# Reading a minibinder's interface with CopZ

The target is CopZ, a bacterial copper chaperone. The site is a stretch of beta sheet and its adjoining loops, where hydrophobic side chains lie among charged ones.

Target sequence: MKRKFQINGISCGGCISRVKKTLEEHPKIEKAEIFLAPKGATIITMKETLSVDELQKQLSNLEGYTIEKL

Starting minibinder, 79 residues: SEYFSEEEIEEVIELMKEFAMKNIPKSLSERDAMELREAFLWEAYDVLDEEIENLDEAIEILKKMFRELLEERMRRLNQ

Here is the predicted structure of the unmutated complex.
């Protein structure tokens, strides 16, 4: 299932690669697609629905990124 | 959308990536082309999540939307 999110803190393409990799390391995440236009617009494909809090926890190893449901 | 499977959505998105690649003017900078493509694909997910029941109709709506996004960007670049 695909769900839309906003990730704040995205500044460049290199940041996108790290955030995408970090999200996709979660066993319930199949794919994360992070856009630069609009900046930080994100689509996450999940095997099972994850809460925004669970997604934020997944990103906690990276400094300066917040995620919110669209 | 309630009308399209995940596989159908991915198939249309891949088709629209190919459509955009063929239809973005080479006169656009790489940055402008990337921004147009990404804005188009982001909006395409919204269209596929709407009340459209027919994939062929969805594809035609997406092609029209792409042309509108391109025209608007070209107007801004010509200011």
């Amino acid at each position: 299932m695909k769900r839309k999110f906003q990730i704040n803190g995205i500044s460049c393409g290199g940041c996108i690669s790290r955030v995408k990799k970090t999200l996709e390391e979660h066993p319930k995440i199949e794919k994360a697609e992070i856009f630069l236009a609009p900046k930080g617009a994100t689509i996450i494909t999940m095997k099972e629905t994850l809460s925004v809090d669970e997604l934020q926890k997944q990103l906690s190893n990276l400094e300066g990124y917040t995620i919110e449901k669209l | 959308s309630e009308y399209f499977s995940e596989e159908e959505i991915e198939e249309v998105i891949e088709l629209m990536k190919e459509f955009a690649m063929k239809n973005i003017p080479k006169s656009l900078s790489e940055r402008d082309a990337m921004e147009l493509r990404e804005a188009f694909l982001w909006e395409a997910y919204d269209v596929l999540d709407e009340e459209i029941e027919n994939l062929d109709e969805a594809i035609e709506i997406l092609k029209k939307m792409f042309r509108e996004l391109l025209e608007e960007r070209m107007r801004r670049l010509n200011q």

All structures and binding outcomes here are computed, and none is measured. Each variant is made from the best design so far and compared with it, and every replacement is in the binder.

## S to T at position 29, D to V at position 46

Q: Loop residue S29 has no steady target contact, while D46 in helix 2 forms a salt bridge with target K4. Do threonine and valine here compromise binding?

A: Yes, predicted binding is compromised, and no reliable complex emerges. Losing the salt bridge may matter in this starting design, but the two effects cannot be separated.

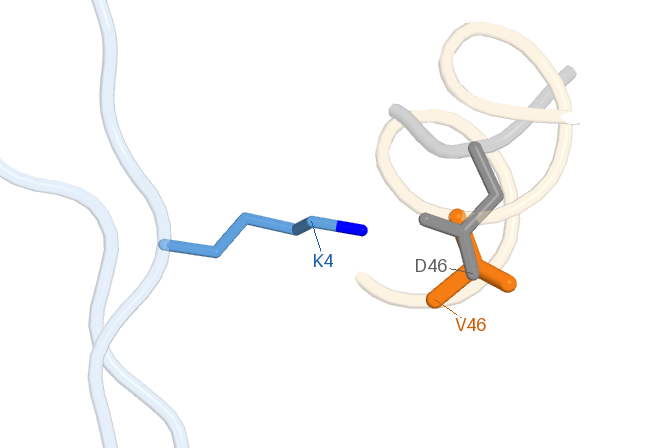
D to V at position 46 beside target K4, with the old side chain gray, the new one orange and the target blue. Here and below, any dashes link polar atoms that lie close in one sampled model; the text goes by what most predictions agree on, which may be fewer bonds.

## I to W at position 9, L to Y at position 41

Q: I9 in helix 1 grazes target K2, and L41 in helix 2 grazes target F35. Is a variant with aromatics at both worth pursuing?

A: No, it is predicted to bind worse, and its placement is uncertain. The larger rings may crowd the interface or the binder's own helices.

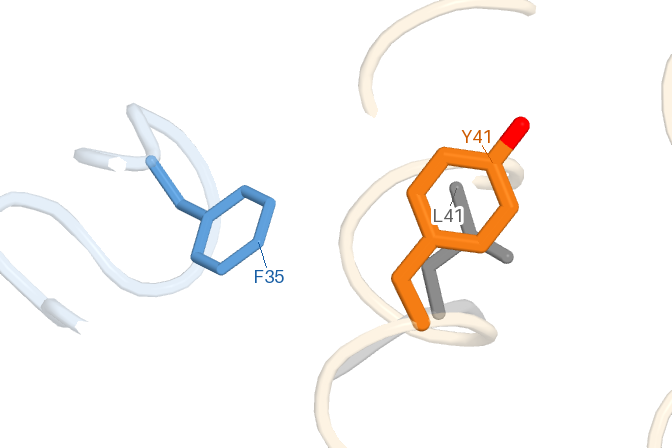
L to Y at position 41 beside target F35.

## E to H at position 35, E to F at position 38

Q: In helix 2, E35 rests on target A37, while E38 lies against target F35 and A37 and hydrogen-bonds to the backbone of target L36 and A37. Do histidine and phenylalanine affect binding?

A: They seem to: modelled binding weakens, with no settled pose. Phenylalanine cannot accept those hydrogen bonds, which may contribute.

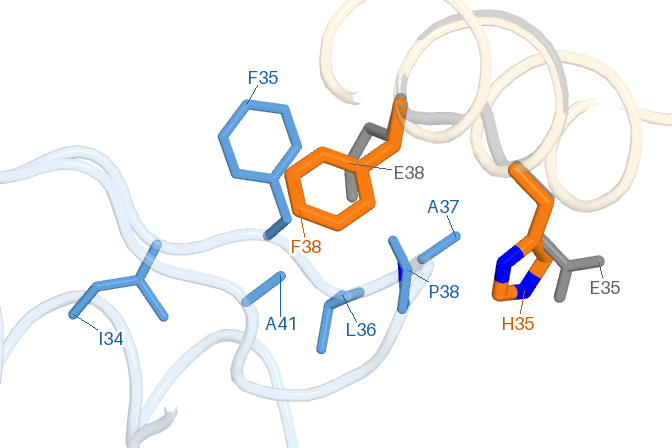
E to H at position 35 and E to F at position 38, overlaid on the earlier pose near target F35, L36 and A37.

## E to Q at position 10, E to K at position 38

Q: E10 in helix 1 forms salt bridges with target K2 and K31, and E38 holds the target's loop backbone. Does replacing both acids compromise binding?

A: Yes, computed binding falls, and the new contacts are unclear. Glutamine cannot form salt bridges and lysine is a poor partner for backbone NH groups, so either could be responsible.

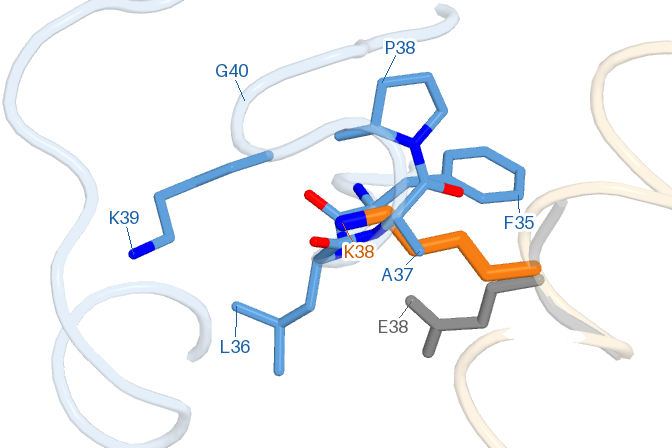
E to K at position 38, overlaid on the earlier pose near target F35 through G40.

## E to Q at position 6

Q: E6 in helix 1 sits against target M1. Is the glutamine variant worth pursuing?

A: No, it is expected to bind worse and cannot be placed reliably. Glutamine keeps the shape and drops the charge, but the M1 contact does not explain the loss.

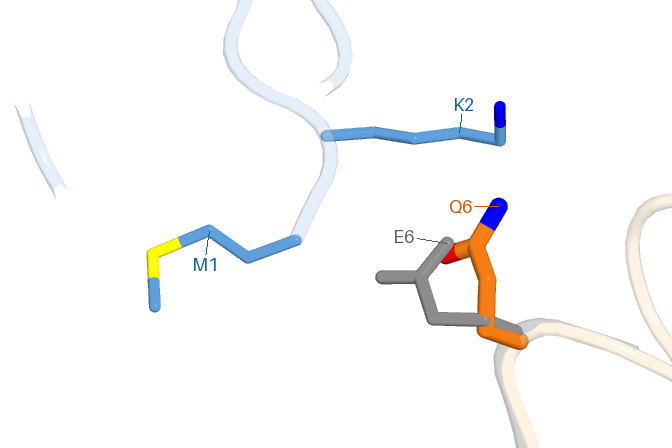
E to Q at position 6, overlaid on the earlier pose near target M1 and K2.

## E to W at position 38, Y to W at position 45

Q: E38 bonds to the target loop, while Y45 in helix 2 contacts target K2 and I43 and hydrogen-bonds to target E33. Does tryptophan at both positions affect binding?

A: It seems to: predicted binding weakens, leaving no dependable pose. Added bulk or the loss of the carboxylate and hydroxyl could explain it.

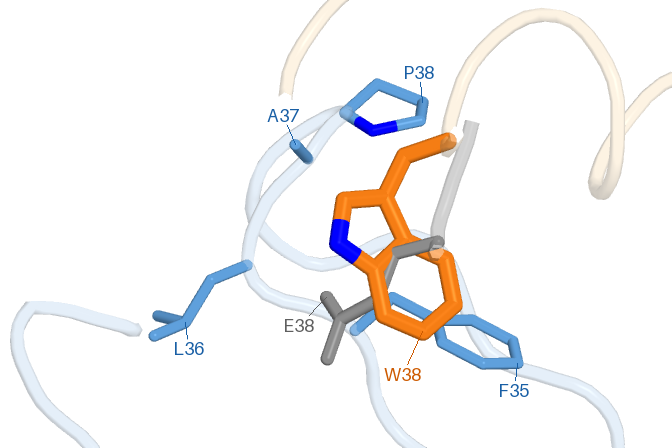
E to W at position 38 beside target F35 through P38.

## E to Y at position 10, E to M at position 38

Q: E10 pairs with target K2 and K31, and E38 with the backbone of target L36 and A37. Do tyrosine and methionine compromise binding?

A: Yes, modelled binding suffers, and the binder's position is unresolved. Neither replacement is charged, so lost polar contacts are a plausible cause.

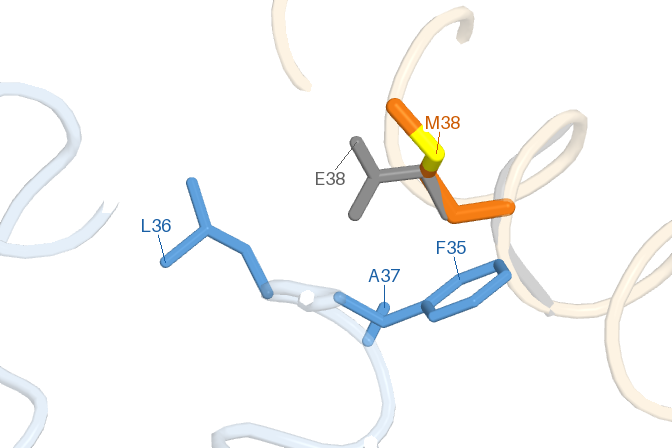
E to M at position 38, overlaid on the earlier pose near target F35, L36 and A37.

## E to Q at position 6, W to I at position 42

Q: E6 touches target M1, while W42 in helix 2 nestles among target K4, F35, P38, A41, T42, I43 and L70. Is this variant worth pursuing?

A: No, it is predicted to bind worse, without a clear pose. Isoleucine probably covers less of that patch, although the position 6 replacement is unfavorable by itself.

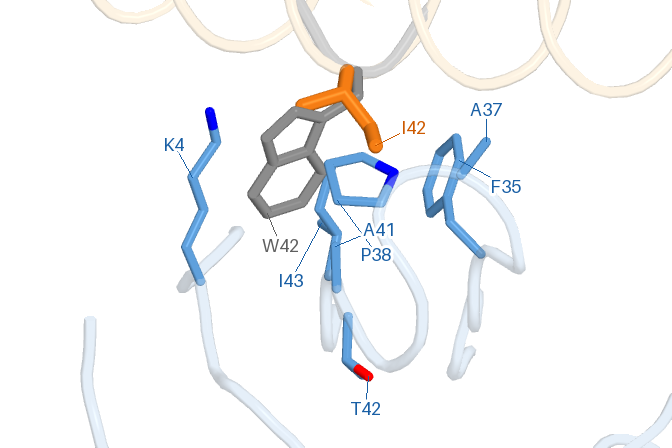
W to I at position 42, overlaid on the earlier pose near target K4, F35 and I43.

## E to D at position 38

Q: The starting design is still the best so far, with E38 against target F35 and A37 and bonded to the loop backbone. Does shortening it to aspartate affect binding?

A: It seems to: predicted binding improves greatly, and D38 is carried forward. It keeps both packing contacts and the hydrogen bond to target L36, though not the one to A37. Binder Y45 also gains contact with target F35. Aspartate offers the same carboxylate on a chain one carbon shorter, which may let helix 2 sit more snugly on the sheet.

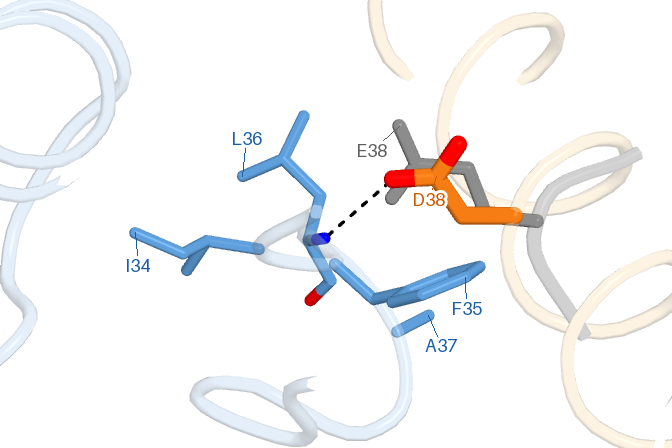
E to D at position 38 beside target I34 through A37.

## R to E at position 31, L to V at position 41

Q: In helix 2 of this design, R31 leans on target L36 and L41 only brushes target F35. Do glutamate and valine compromise binding?

A: They don't; they strengthen predicted binding, and both are carried forward. E31 has no steady contact, V41 settles against target F35, and binder K17 gains a salt bridge with target E33. The compact valine may fit the ring better, but neither replacement is tested alone.

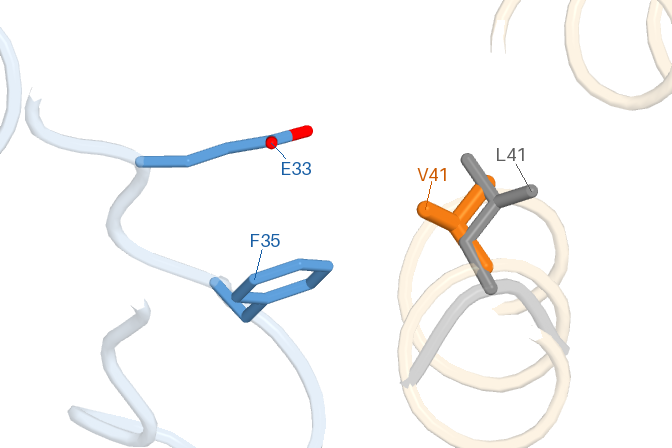
L to V at position 41 beside target E33 and F35.

## D to P at position 38

Q: D38 contacts target F35 and A37 and hydrogen-bonds to the backbone of target L36. Is the proline variant worth pursuing?

A: No, it is predicted to bind far worse, and no credible complex forms. Proline's side chain cannot make that bond, and its ring probably distorts helix 2.

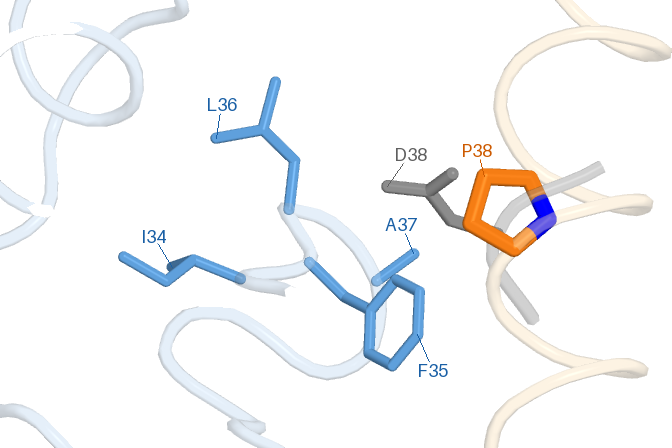
D to P at position 38 beside target I34 through A37.

## M to E at position 34, A to V at position 58

Q: M34 in helix 2 lightly touches target L36, while A58 in helix 3 has no steady target contact. Do glutamate and valine affect binding?

A: They seem to: computed binding weakens. E34 lies against target L36, and V58 stays off the interface. A charge beside leucine may be unfavorable, or valine may disturb the binder's fold; the contacts do not settle it.

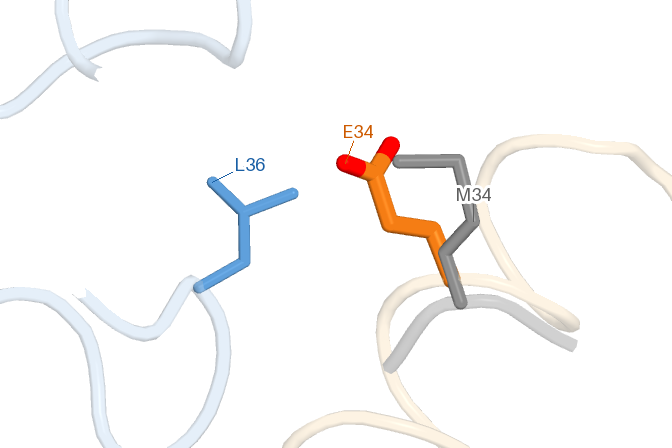
M to E at position 34 beside target L36.

## E to R at position 31, D to V at position 46

Q: E31 makes no lasting target contact, and D46 pairs with target K4. Does restoring arginine and introducing valine compromise binding?

A: It doesn't; predicted binding strengthens, making this the best design so far. R31 has no steady contact and V46 only skims target K4, but binder D49 takes over the salt bridge. Binder E10 loses its packing against target K2 while keeping their charge pairing.

The handover may explain why V46 is tolerated here, although it is part of an unfavorable pair in the starting design. The gain cannot be assigned to either replacement alone.

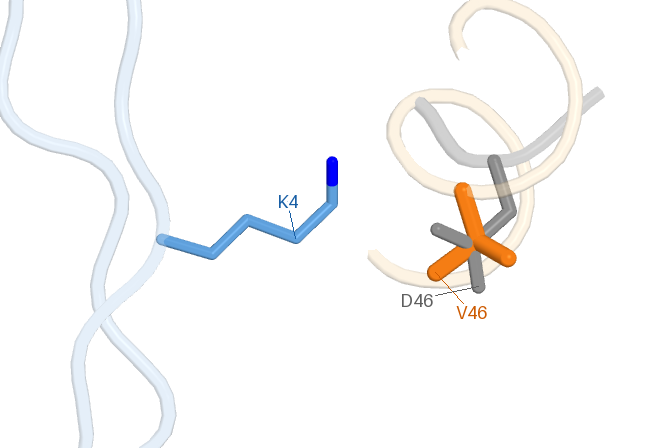
D to V at position 46 beside target K4.

## D to Q at position 38

Q: D38 rests on target F35 and A37 and bonds to the backbone of target L36. Is the glutamine variant worth pursuing?

A: No, it is expected to bind worse. Q38 keeps those contacts and adds a hydrogen bond to the backbone of target A37, just as glutamate does. Both longer residues trail aspartate, suggesting that short reach matters more than the extra bond.

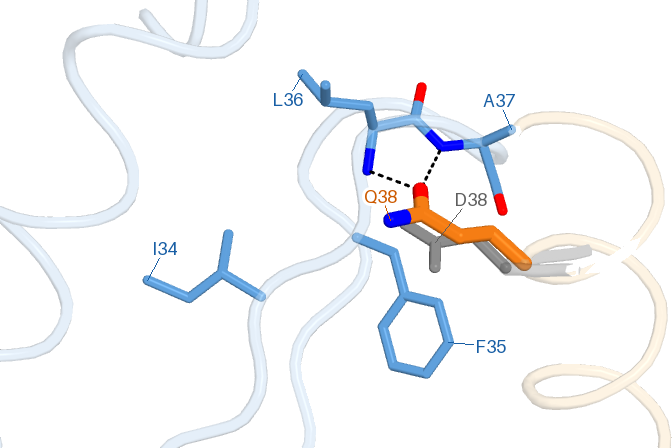
D to Q at position 38 beside target I34 through A37.

## E to Q at position 6, W to L at position 42

Q: E6 meets target M1, and W42 covers the patch around target F35 and I43. Do glutamine and leucine affect binding?

A: They seem to: modelled binding weakens sharply, with no trustworthy pose. Leucine is hydrophobic but probably too small to stand in for the indole ring, and Q6 may add to the loss.

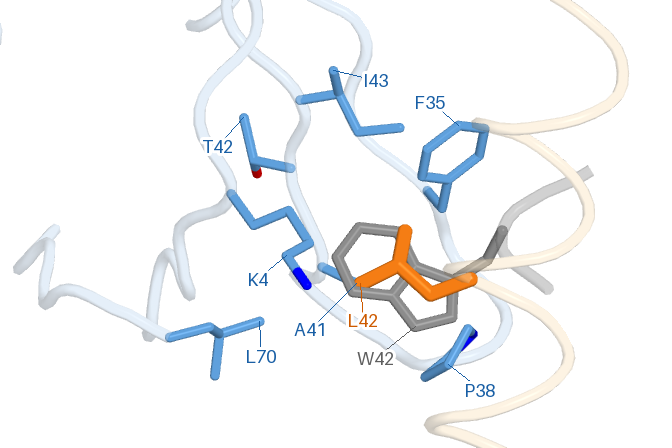
W to L at position 42 beside target F35, P38, I43 and L70.

## K to Y at position 17, W to E at position 42

Q: K17 in helix 1 forms a salt bridge with target E33, and W42 spans the target's hydrophobic patch. Do tyrosine and glutamate compromise binding?

A: Yes, predicted binding is severely compromised, and the complex is poorly defined. The variant removes a charge pair and puts an acid against a largely nonpolar surface, either of which could be costly.

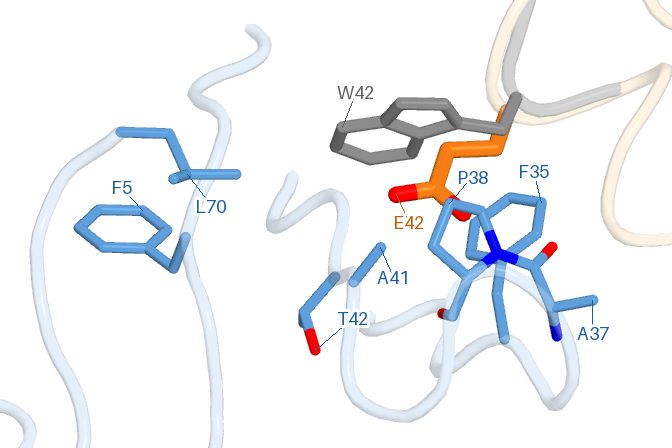
W to E at position 42, overlaid on the earlier pose near target F35, P38 and L70.

## M to F at position 34, W to T at position 42

Q: M34 now lies against target L36, and W42 against target F35, P38 and their neighbors. Is a variant with phenylalanine and threonine worth pursuing?

A: No, it is computed to bind far worse and finds no clear placement. Threonine likely leaves much of the patch bare, while the effect of binder F34 is unknown.

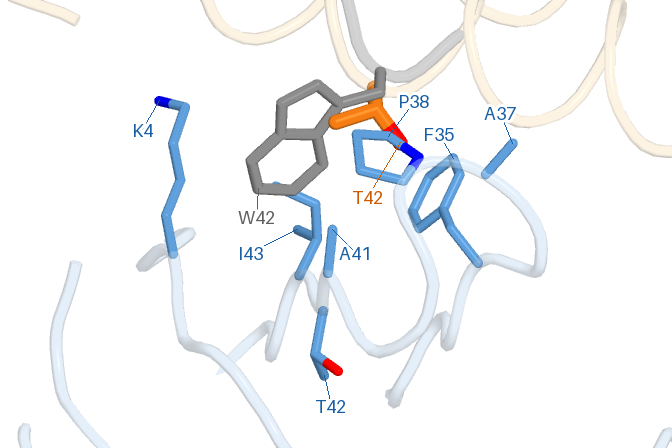
W to T at position 42, overlaid on the earlier pose near target F35, P38 and I43.

## W to V at position 42, Y to F at position 45

Q: W42 and Y45 both contact target F35 and I43, and Y45 also touches target K2 and hydrogen-bonds to target E33. Do valine and phenylalanine affect binding?

A: They seem to: predicted binding weakens greatly, and no contacts can be read reliably. Valine lacks the broad ring and phenylalanine the hydroxyl, so both may contribute.

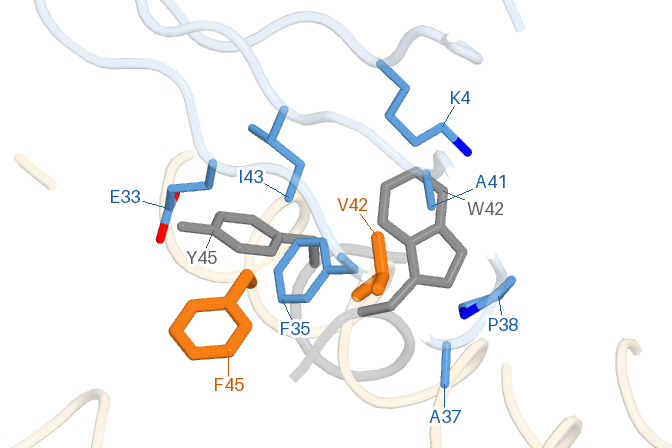
W to V at position 42 and Y to F at position 45 beside target E33, F35 and I43.

## What CopZ wants from a binder

The best design overall carries E to D at position 38, L to V at position 41 and D to V at position 46. It is predicted to bind far better than the start, with a confidently modelled interface.

Final sequence: SEYFSEEEIEEVIELMKEFAMKNIPKSLSERDAMELRDAFVWEAYVVLDEEIENLDEAIEILKKMFRELLEERMRRLNQ

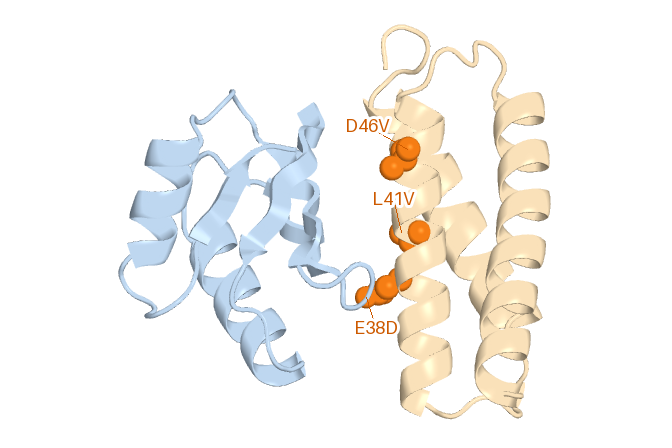
The final complex, with the target pale blue, the binder pale orange and side chains that differ from the start as orange spheres.

The predictions favor an interface carried by helix 2. Position 38 suits a short acid that meets the backbone of target L36. Around target F35, the preferred set is a compact valine at 41, a broad tryptophan at 42 and a tyrosine at 45 that also bonds to target E33, although the evidence for these comes from paired replacements.

At the edges, the predictions favor keeping binder E6 against target M1 and binder M34 against target L36, along with complementary charges: binder E10 for target K2 and K31, binder K17 for target E33, and binder D49 for target K4. They argue against longer side chains or proline at 38, smaller residues at 42, and removing a salt bridge when no neighbor takes it over.